The target was the Restriction endonuclease type IV Mrr domain-containing protein from Nitrososphaerota.

Target sequence: MDSSISIPDEHKGLVRKLMEHFESMGLIVTCACSGYVDCEKVKIFEPDVRARDVNQELDYIGEAKTCGNINNQYTKQQFQEFANKVMTSGKSIGKDVPFYIIISKGCESELHQVLIELGLENRKNIHII

Starting nanobody, numbered sequentially along its chain: QVQLVESGGGLVQAGGSLRLSCAASGRISSINYMGWFRQAPGKEREFVAVVAWNDGITDYAHSVKGRFTISRDNAKNTVYLQMNSLKPEDTAVYYCAVQVKLPGKPPRLYWGQGTQVTVSS

Folding the sequences together gives this model.
Amino acid sequence: MDSSISIPDEHKGLVRKLMEHFESMGLIVTCACSGYVDCEKVKIFEPDVRARDVNQELDYIGEAKTCGNINNQYTKQQFQEFANKVMTSGKSIGKDVPFYIIISKGCESELHQVLIELGLENRKNIHII
Amino acid sequence: QVQLVESGGGLVQAGGSLRLSCAASGRISSINYMGWFRQAPGKEREFVAVVAWNDGITDYAHSVKGRFTISRDNAKNTVYLQMNSLKPEDTAVYYCAVQVKLPGKPPRLYWGQGTQVTVSS
Repeated sequence: MDSSISIPDEHKGLVRKLMEHFESMGLIVTCACSGYVDCEKVKIFEPDVRARDVNQELDYIGEAKTCGNINNQYTKQQFQEFANKVMTSGKSIGKDVPFYIIISKGCESELHQVLIELGLENRKNIHII
Repeated sequence: QVQLVESGGGLVQAGGSLRLSCAASGRISSINYMGWFRQAPGKEREFVAVVAWNDGITDYAHSVKGRFTISRDNAKNTVYLQMNSLKPEDTAVYYCAVQVKLPGKPPRLYWGQGTQVTVSS
């Protein structure tokens, strides 16, 4: 089989790690990109994982990117929308939704450059894992 | 060290109702939340509903909002899932889950054995 099949498997592995990270924080994962359980979109973008701190009524969004999928217009628009999402109700109204990004090893500098380009490099709600 | 006992599953006609129960016992002094997940054959387990143990705050999967209601009885360490307007796509094994969070320790998630819900058309 050709190498293009292994890229979806790498993305699935990153999504699984992201779900595990949220669970280790005591959050409940409410959806994940798997083909069986779809996440509700933010505008036109479907997050790879959503989780929730039930006690604080605070949503969490997570996105997984392989290195070849970091520096493009879709990802840049997606990152802008996710990074700017704010809670509109509940105990955490007005708080920035925490946005978690997981990437393949070796592309950390590329991610950093994209965040700088978008003006997001100092956002406290963005967490890279 | 934590036991979860589910009950209330079964076979029901589409449009019908079932009520699931799950009682927690053992080292449960620090329940953070209790909830329900389900898994249909050939599919991944999915979130259904959750209730925060102290404040009673609830949340639901989009596919069950308006039809399912989660509730709790703190004195009995028991969570309930009232399932109304059941559809064939609700057919699954339903698992109770409890998260226990002790101060200074990572959260621990415990699962029940599951109870079968089958909705016939």

All structures and binding outcomes described here were computed, and none was measured.

## Candidate 1: N32L + D55T

In the starting binder, N32 in CDR1 hydrogen-bonded to target N55, and D55 in CDR2 formed a salt bridge with target K91. With N32L + D55T, predicted affinity rose sharply, and this candidate became the incumbent.

L32 only grazed target G26, while T55 lay against target N55 and hydrogen-bonded to it. Binder Y33 also gained contact with target L27, and binder F37 with target Y36. The salt bridge appeared dispensable, though neither edit could be credited alone.

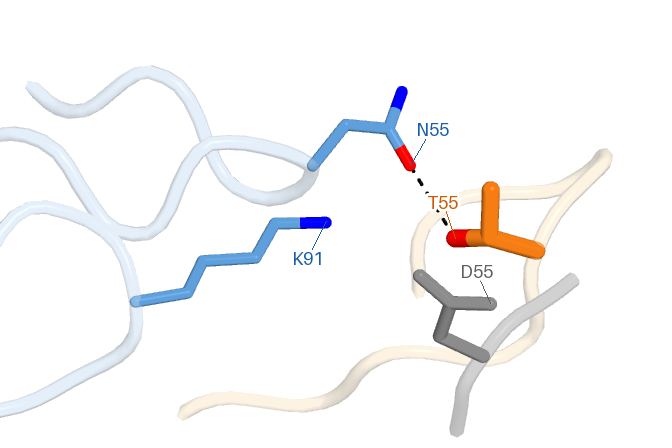
D55T near target N55 and K91, with the old side chain gray, the new one orange and target residues blue. These views use one predicted model apiece and draw its polar contacts as dashes; some don't hold up in repeat predictions, and the text doesn't count them.

## Candidate 2: L32N + P107F + L109R

Binder L32 had brushed target G26. In CDR3, P107 had rested on target S24 and G26, and L109 had scarcely reached target E23. The candidate came out ahead in the prediction and became the incumbent, carrying D55T, P107F and L109R with N32 restored.

N32 hydrogen-bonded to the backbone of target G26. F107 covered target S24, M25 and G26 at a helix end, with a backbone-to-backbone hydrogen bond to S24. R109 formed a salt bridge with target E23 and a hydrogen bond to target Y36. Binder Y33 left target L27 and, along with Q99, bonded to E23. Broader packing and polar partners for this carboxylate probably contributed.

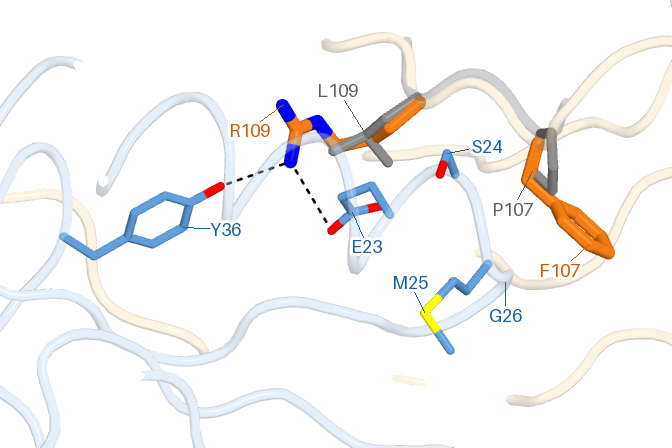
P107F + L109R beside target E23, S24, M25, G26 and Y36.

## Candidate 3: N32Y + Y33F + I57V

Binder N32 had bonded to target G26, Y33 had engaged target E23 and I28, and I57 in CDR2 had touched target V54, N55 and E57. Predicted affinity fell steeply.

Y32 bonded to target D53 and N55 instead, F33 lacked the hydroxyl that had held E23, and V57 reached only E57. Framework contacts with target Y36 and V37 also disappeared. The new bonds apparently could not offset these losses.

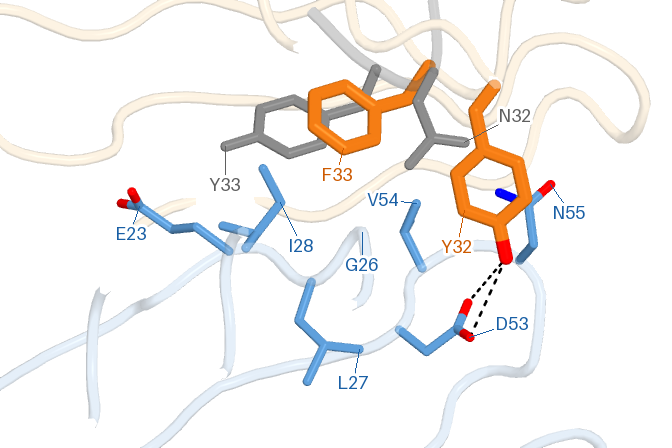
N32Y + Y33F with target E23, G26, I28, D53, V54 and N55.

## Candidate 4: Y33L + V50G + D59N

Binder Y33 had contacted target E23 and I28. In CDR2, V50 had sat against target I28 and V54, and D59 had formed a salt bridge with target R52. The calculation strongly disfavored the candidate.

No reliable binding arrangement emerged. Removing a hydroxyl, hydrophobic bulk and a charge together plausibly left too little to position the binder.

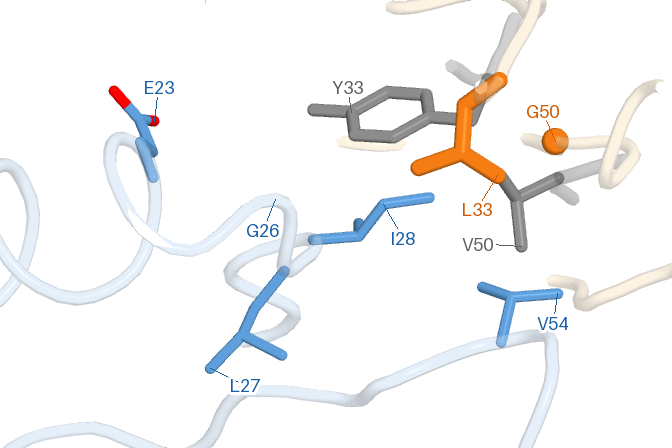
Y33L + V50G with target E23, G26, L27, I28 and V54.

## Candidate 5: N32Y + T55I + R109Q

Binder N32 had bonded to target G26, T55 to target N55, and R109 to target E23 and Y36. These edits were predicted to diminish binding.

Y32 and I55 kept contact without hydrogen bonds, and Q109 merely skimmed target E23 and L27. Binder Y33 and Q99 also lost their bonds to the E23 side chain, suggesting that this polar network worked as a unit.

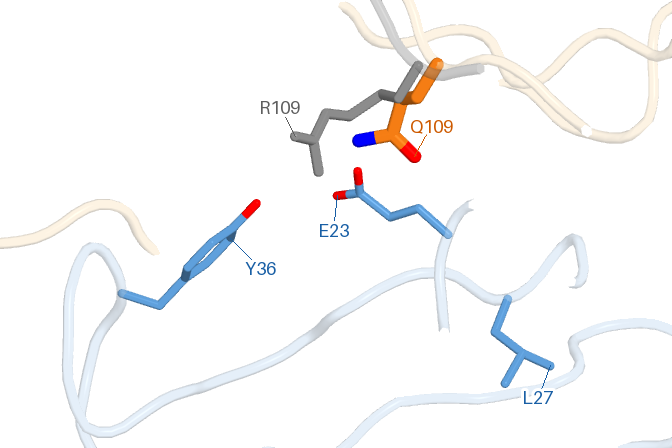
R109Q near target E23, L27 and Y36.

## Candidate 6: T55A + I57L

Binder T55 had hydrogen-bonded to target N55, while I57 had lain across target V54, N55 and E57. Predicted affinity was essentially unchanged, and the incumbent stayed.

A55 hardly met N55, and L57 kept N55 and E57. Binder N32 picked up a hydrogen bond to target N55, perhaps compensating for the missing threonine hydroxyl.

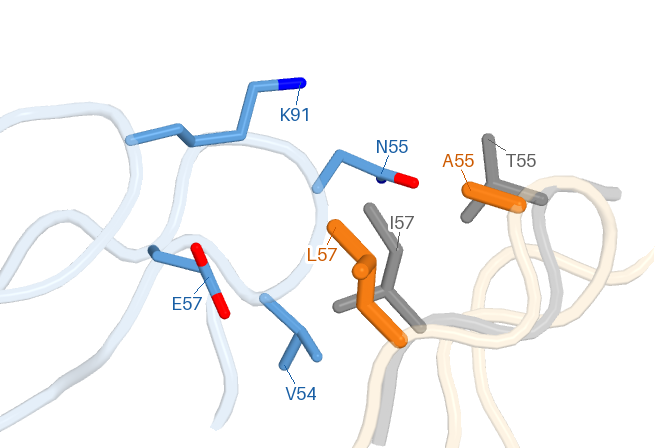
T55A + I57L beside target V54, N55, E57 and K91.

## Candidate 7: Y33D + F107Y + R109P

Binder Y33 and R109 had both held target E23, and F107 had covered target S24 through G26. This candidate came out far behind in the prediction.

D33 made only glancing contacts, Y107 lost target M25, and P109 touched E23 without a salt bridge. Binder Q99 lost its bonds to E23 too. Adding a negative charge and removing a positive one probably suited this acidic site poorly.

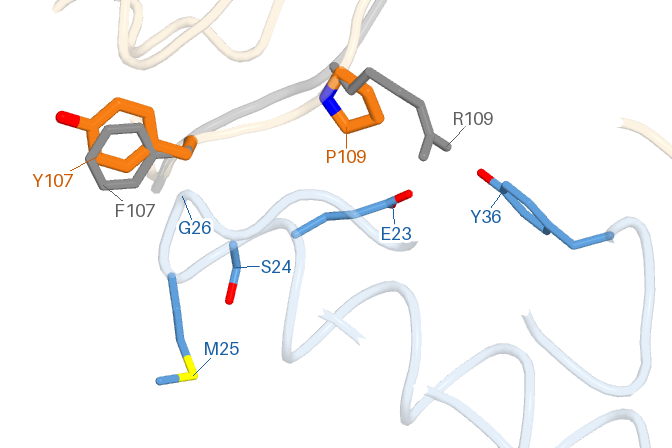
F107Y + R109P with target E23, S24, M25, G26 and Y36.

## Candidate 8: V50D + D59S + R109L

Binder V50 had nestled against target I28 and V54, while D59 and R109 had paired with target R52 and E23, respectively. A large decrease in predicted affinity followed.

The binder could not be placed with confidence. The edits removed both salt bridges and put a charge against a hydrophobic patch, any of which might have been costly.

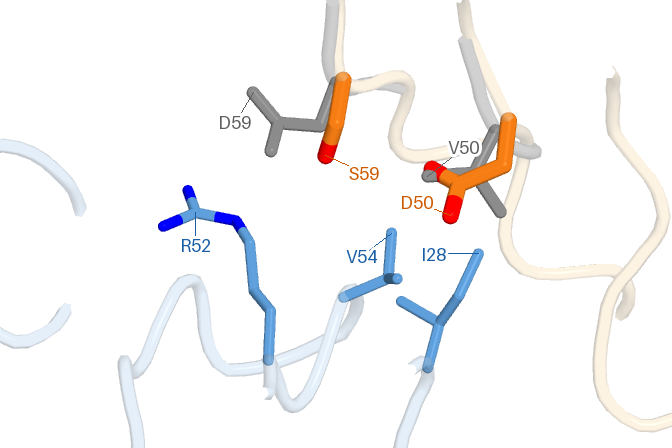
V50D + D59S overlaid on the earlier design's pose, near target I28, R52 and V54.

## Candidate 9: T55S + I57F

Binder T55 had bonded to target N55, and I57 had contacted target V54, N55 and E57. The candidate drew roughly level in the prediction and was not carried forward.

S55 had no lasting contact, F57 spread over target R52, V54 and E57, and binder N32 again bonded to target N55. This part of the interface seemed to accept different hydrophobic shapes.

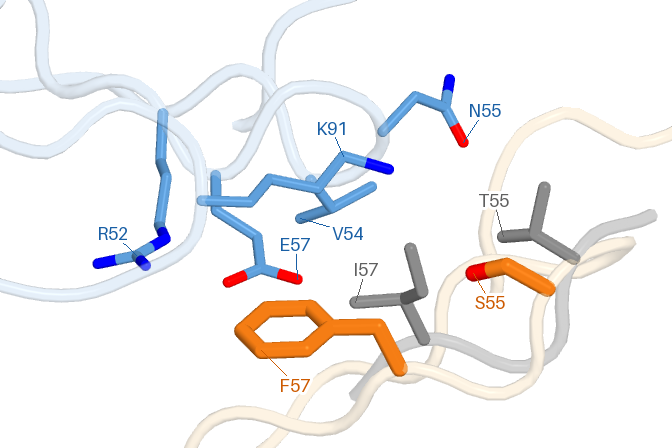
T55S + I57F beside target R52, V54, N55, E57 and K91.

## Candidate 10: I57L + P106K

Binder I57 had touched target V54, N55 and E57, and P106 in CDR3 had leaned on target S24. Predicted affinity fell sharply.

L57 kept N55 and E57, whereas K106 found no stable partner. Because I57L had been tolerated alongside T55A, P106K was the likelier cause, although it was never tested alone. Proline's rigid ring may have helped shape CDR3.

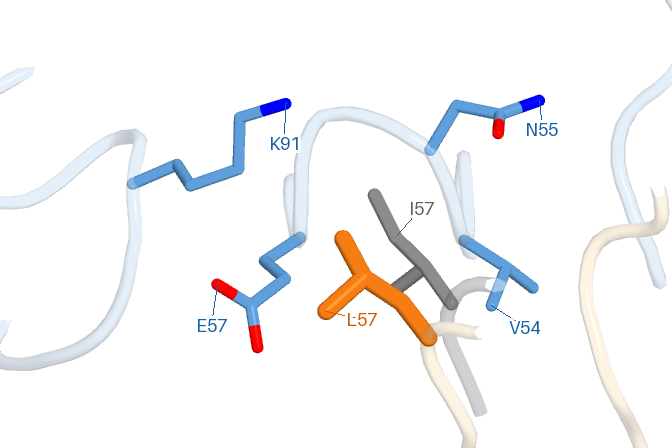
I57L near target V54, N55, E57 and K91.

## Candidate 11: Y33F + T55S

Binder Y33 had bonded to target E23 while resting on target I28, and T55 had bonded to target N55. The pair was heavily disfavored by the calculation.

S55 kept its hydrogen bond. F33 retained I28 but lost E23, and framework contacts with target Y36 and V37 vanished, as in candidate 3. Since T55S had been tolerated in candidate 9, suspicion fell on the missing tyrosine hydroxyl.

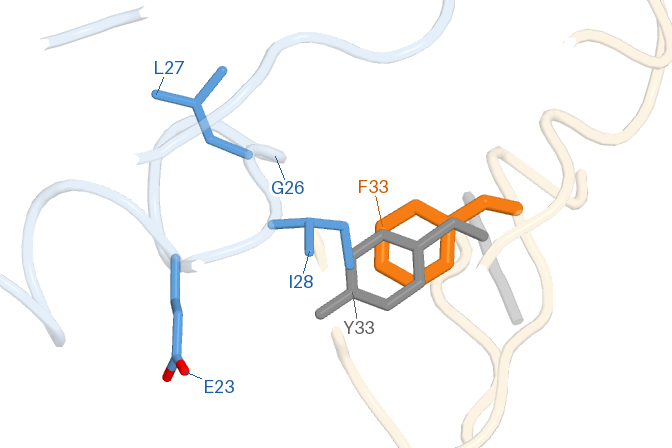
Y33F with target E23, G26, L27 and I28.

## Candidate 12: A52V + F107L

Binder A52 in CDR2 had touched target V54, and F107 had spanned target S24, M25 and G26. Predicted affinity decreased.

V52 added contact with target N55, but L107 only brushed the helix end and lacked the backbone bond to S24. Binder I57 and D59 also lost some packing. Reduced aromatic coverage or crowding in CDR2 could have been responsible.

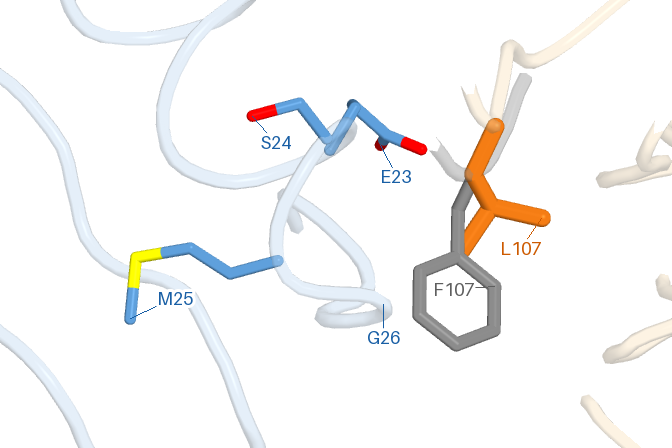
F107L beside target E23, S24, M25 and G26.

## Candidate 13: I57V + D59P

Binder I57 had met target V54, N55 and E57, and D59 had paired with target R52. The edits were predicted to diminish binding greatly.

V57 kept only E57, and P59 touched V54 in place of R52. Framework contacts around target Y36 and V37 rearranged. The lost salt bridge, proline's backbone constraint and the smaller valine were all plausible causes.

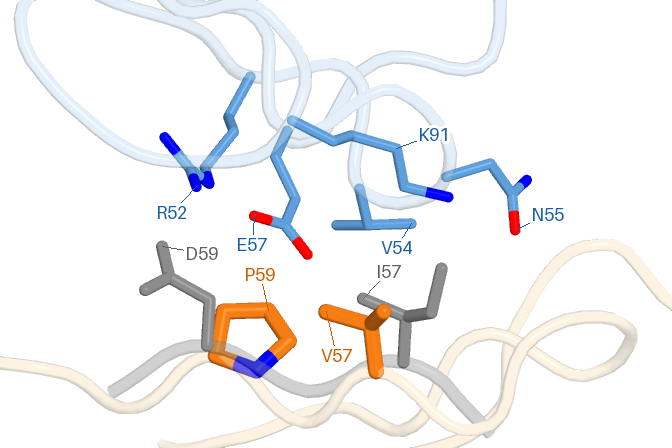
I57V + D59P with target R52, V54, N55, E57 and K91.

## Candidate 14: Y33L + T55V + I57F

Binder Y33 had engaged target E23 and I28, T55 had bonded to target N55, and I57 had contacted target V54, N55 and E57. The candidate came out behind in the prediction.

L33 touched I28 and V54 but could not bond to E23, V55 grazed N55, and F57 reached target K91. Binder F37 lost its packing. The missing hydrogen bonds may have mattered, but the contacts did not explain why the penalty was smaller than with the Y33F candidates.

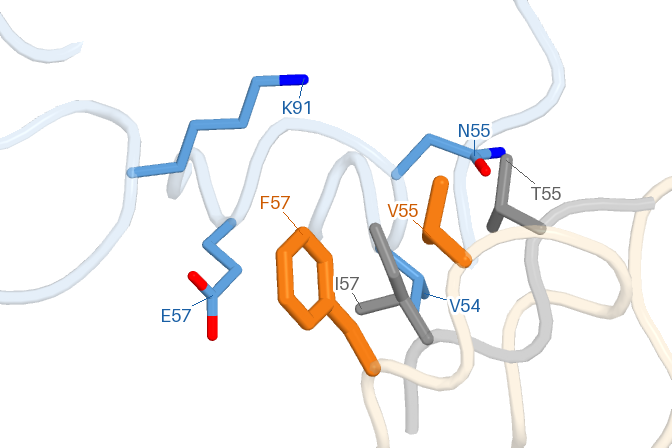
T55V + I57F near target V54, N55, E57 and K91.

## Candidate 15: N32A + Y33Q + R109Y

Binder N32 had bonded to target G26, Y33 had contacted target E23 and I28, and R109 had linked target E23 and Y36. Predicted affinity fell far below the incumbent's.

The model gave no dependable complex. Replacing two partners of E23 while removing the asparagine amide probably dismantled the polar network.

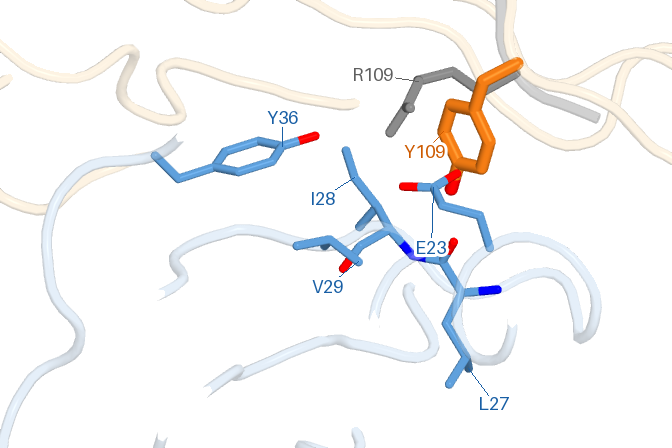
R109Y overlaid on the earlier design's pose, near target E23, L27, I28, V29 and Y36.

## What the predictions favored

Candidate 2 was the best overall. It differed from the start by D55T + P107F + L109R and came out far ahead of it in the prediction.

Final sequence: QVQLVESGGGLVQAGGSLRLSCAASGRISSINYMGWFRQAPGKEREFVAVVAWNTGITDYAHSVKGRFTISRDNAKNTVYLQMNSLKPEDTAVYYCAVQVKLPGKPFRRYWGQGTQVTVSS

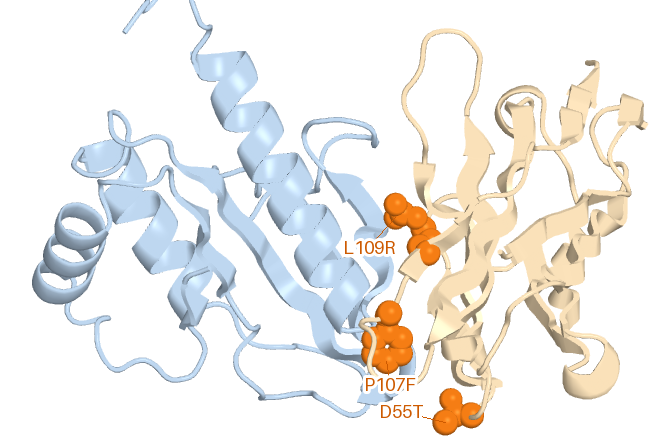
The final complex, with the target pale blue, the binder pale orange and side chains that differ from the start as orange spheres.

The predictions favored a binder that surrounded target E23 with a positive charge at 109 and hydrogen-bond donors at 33 and 99. They favored phenylalanine at 107 and proline at 106 against the neighboring helix end, and an acidic residue at 59 facing target R52. Binder Y33, F37, F47 and V50 supplied hydrophobic cover for target I28, while framework residues 44 to 46 lay along the target loop around V37.

Binder positions 55 and 57 were more forgiving, accepting small residues at 55 alongside leucine or phenylalanine at 57. The changes to avoid were those in combinations that replaced Y33, removed either salt bridge, put glycine or a charge at 50, or gave up P106 or F107. Because every candidate combined edits, these preferences for individual positions remained inferences.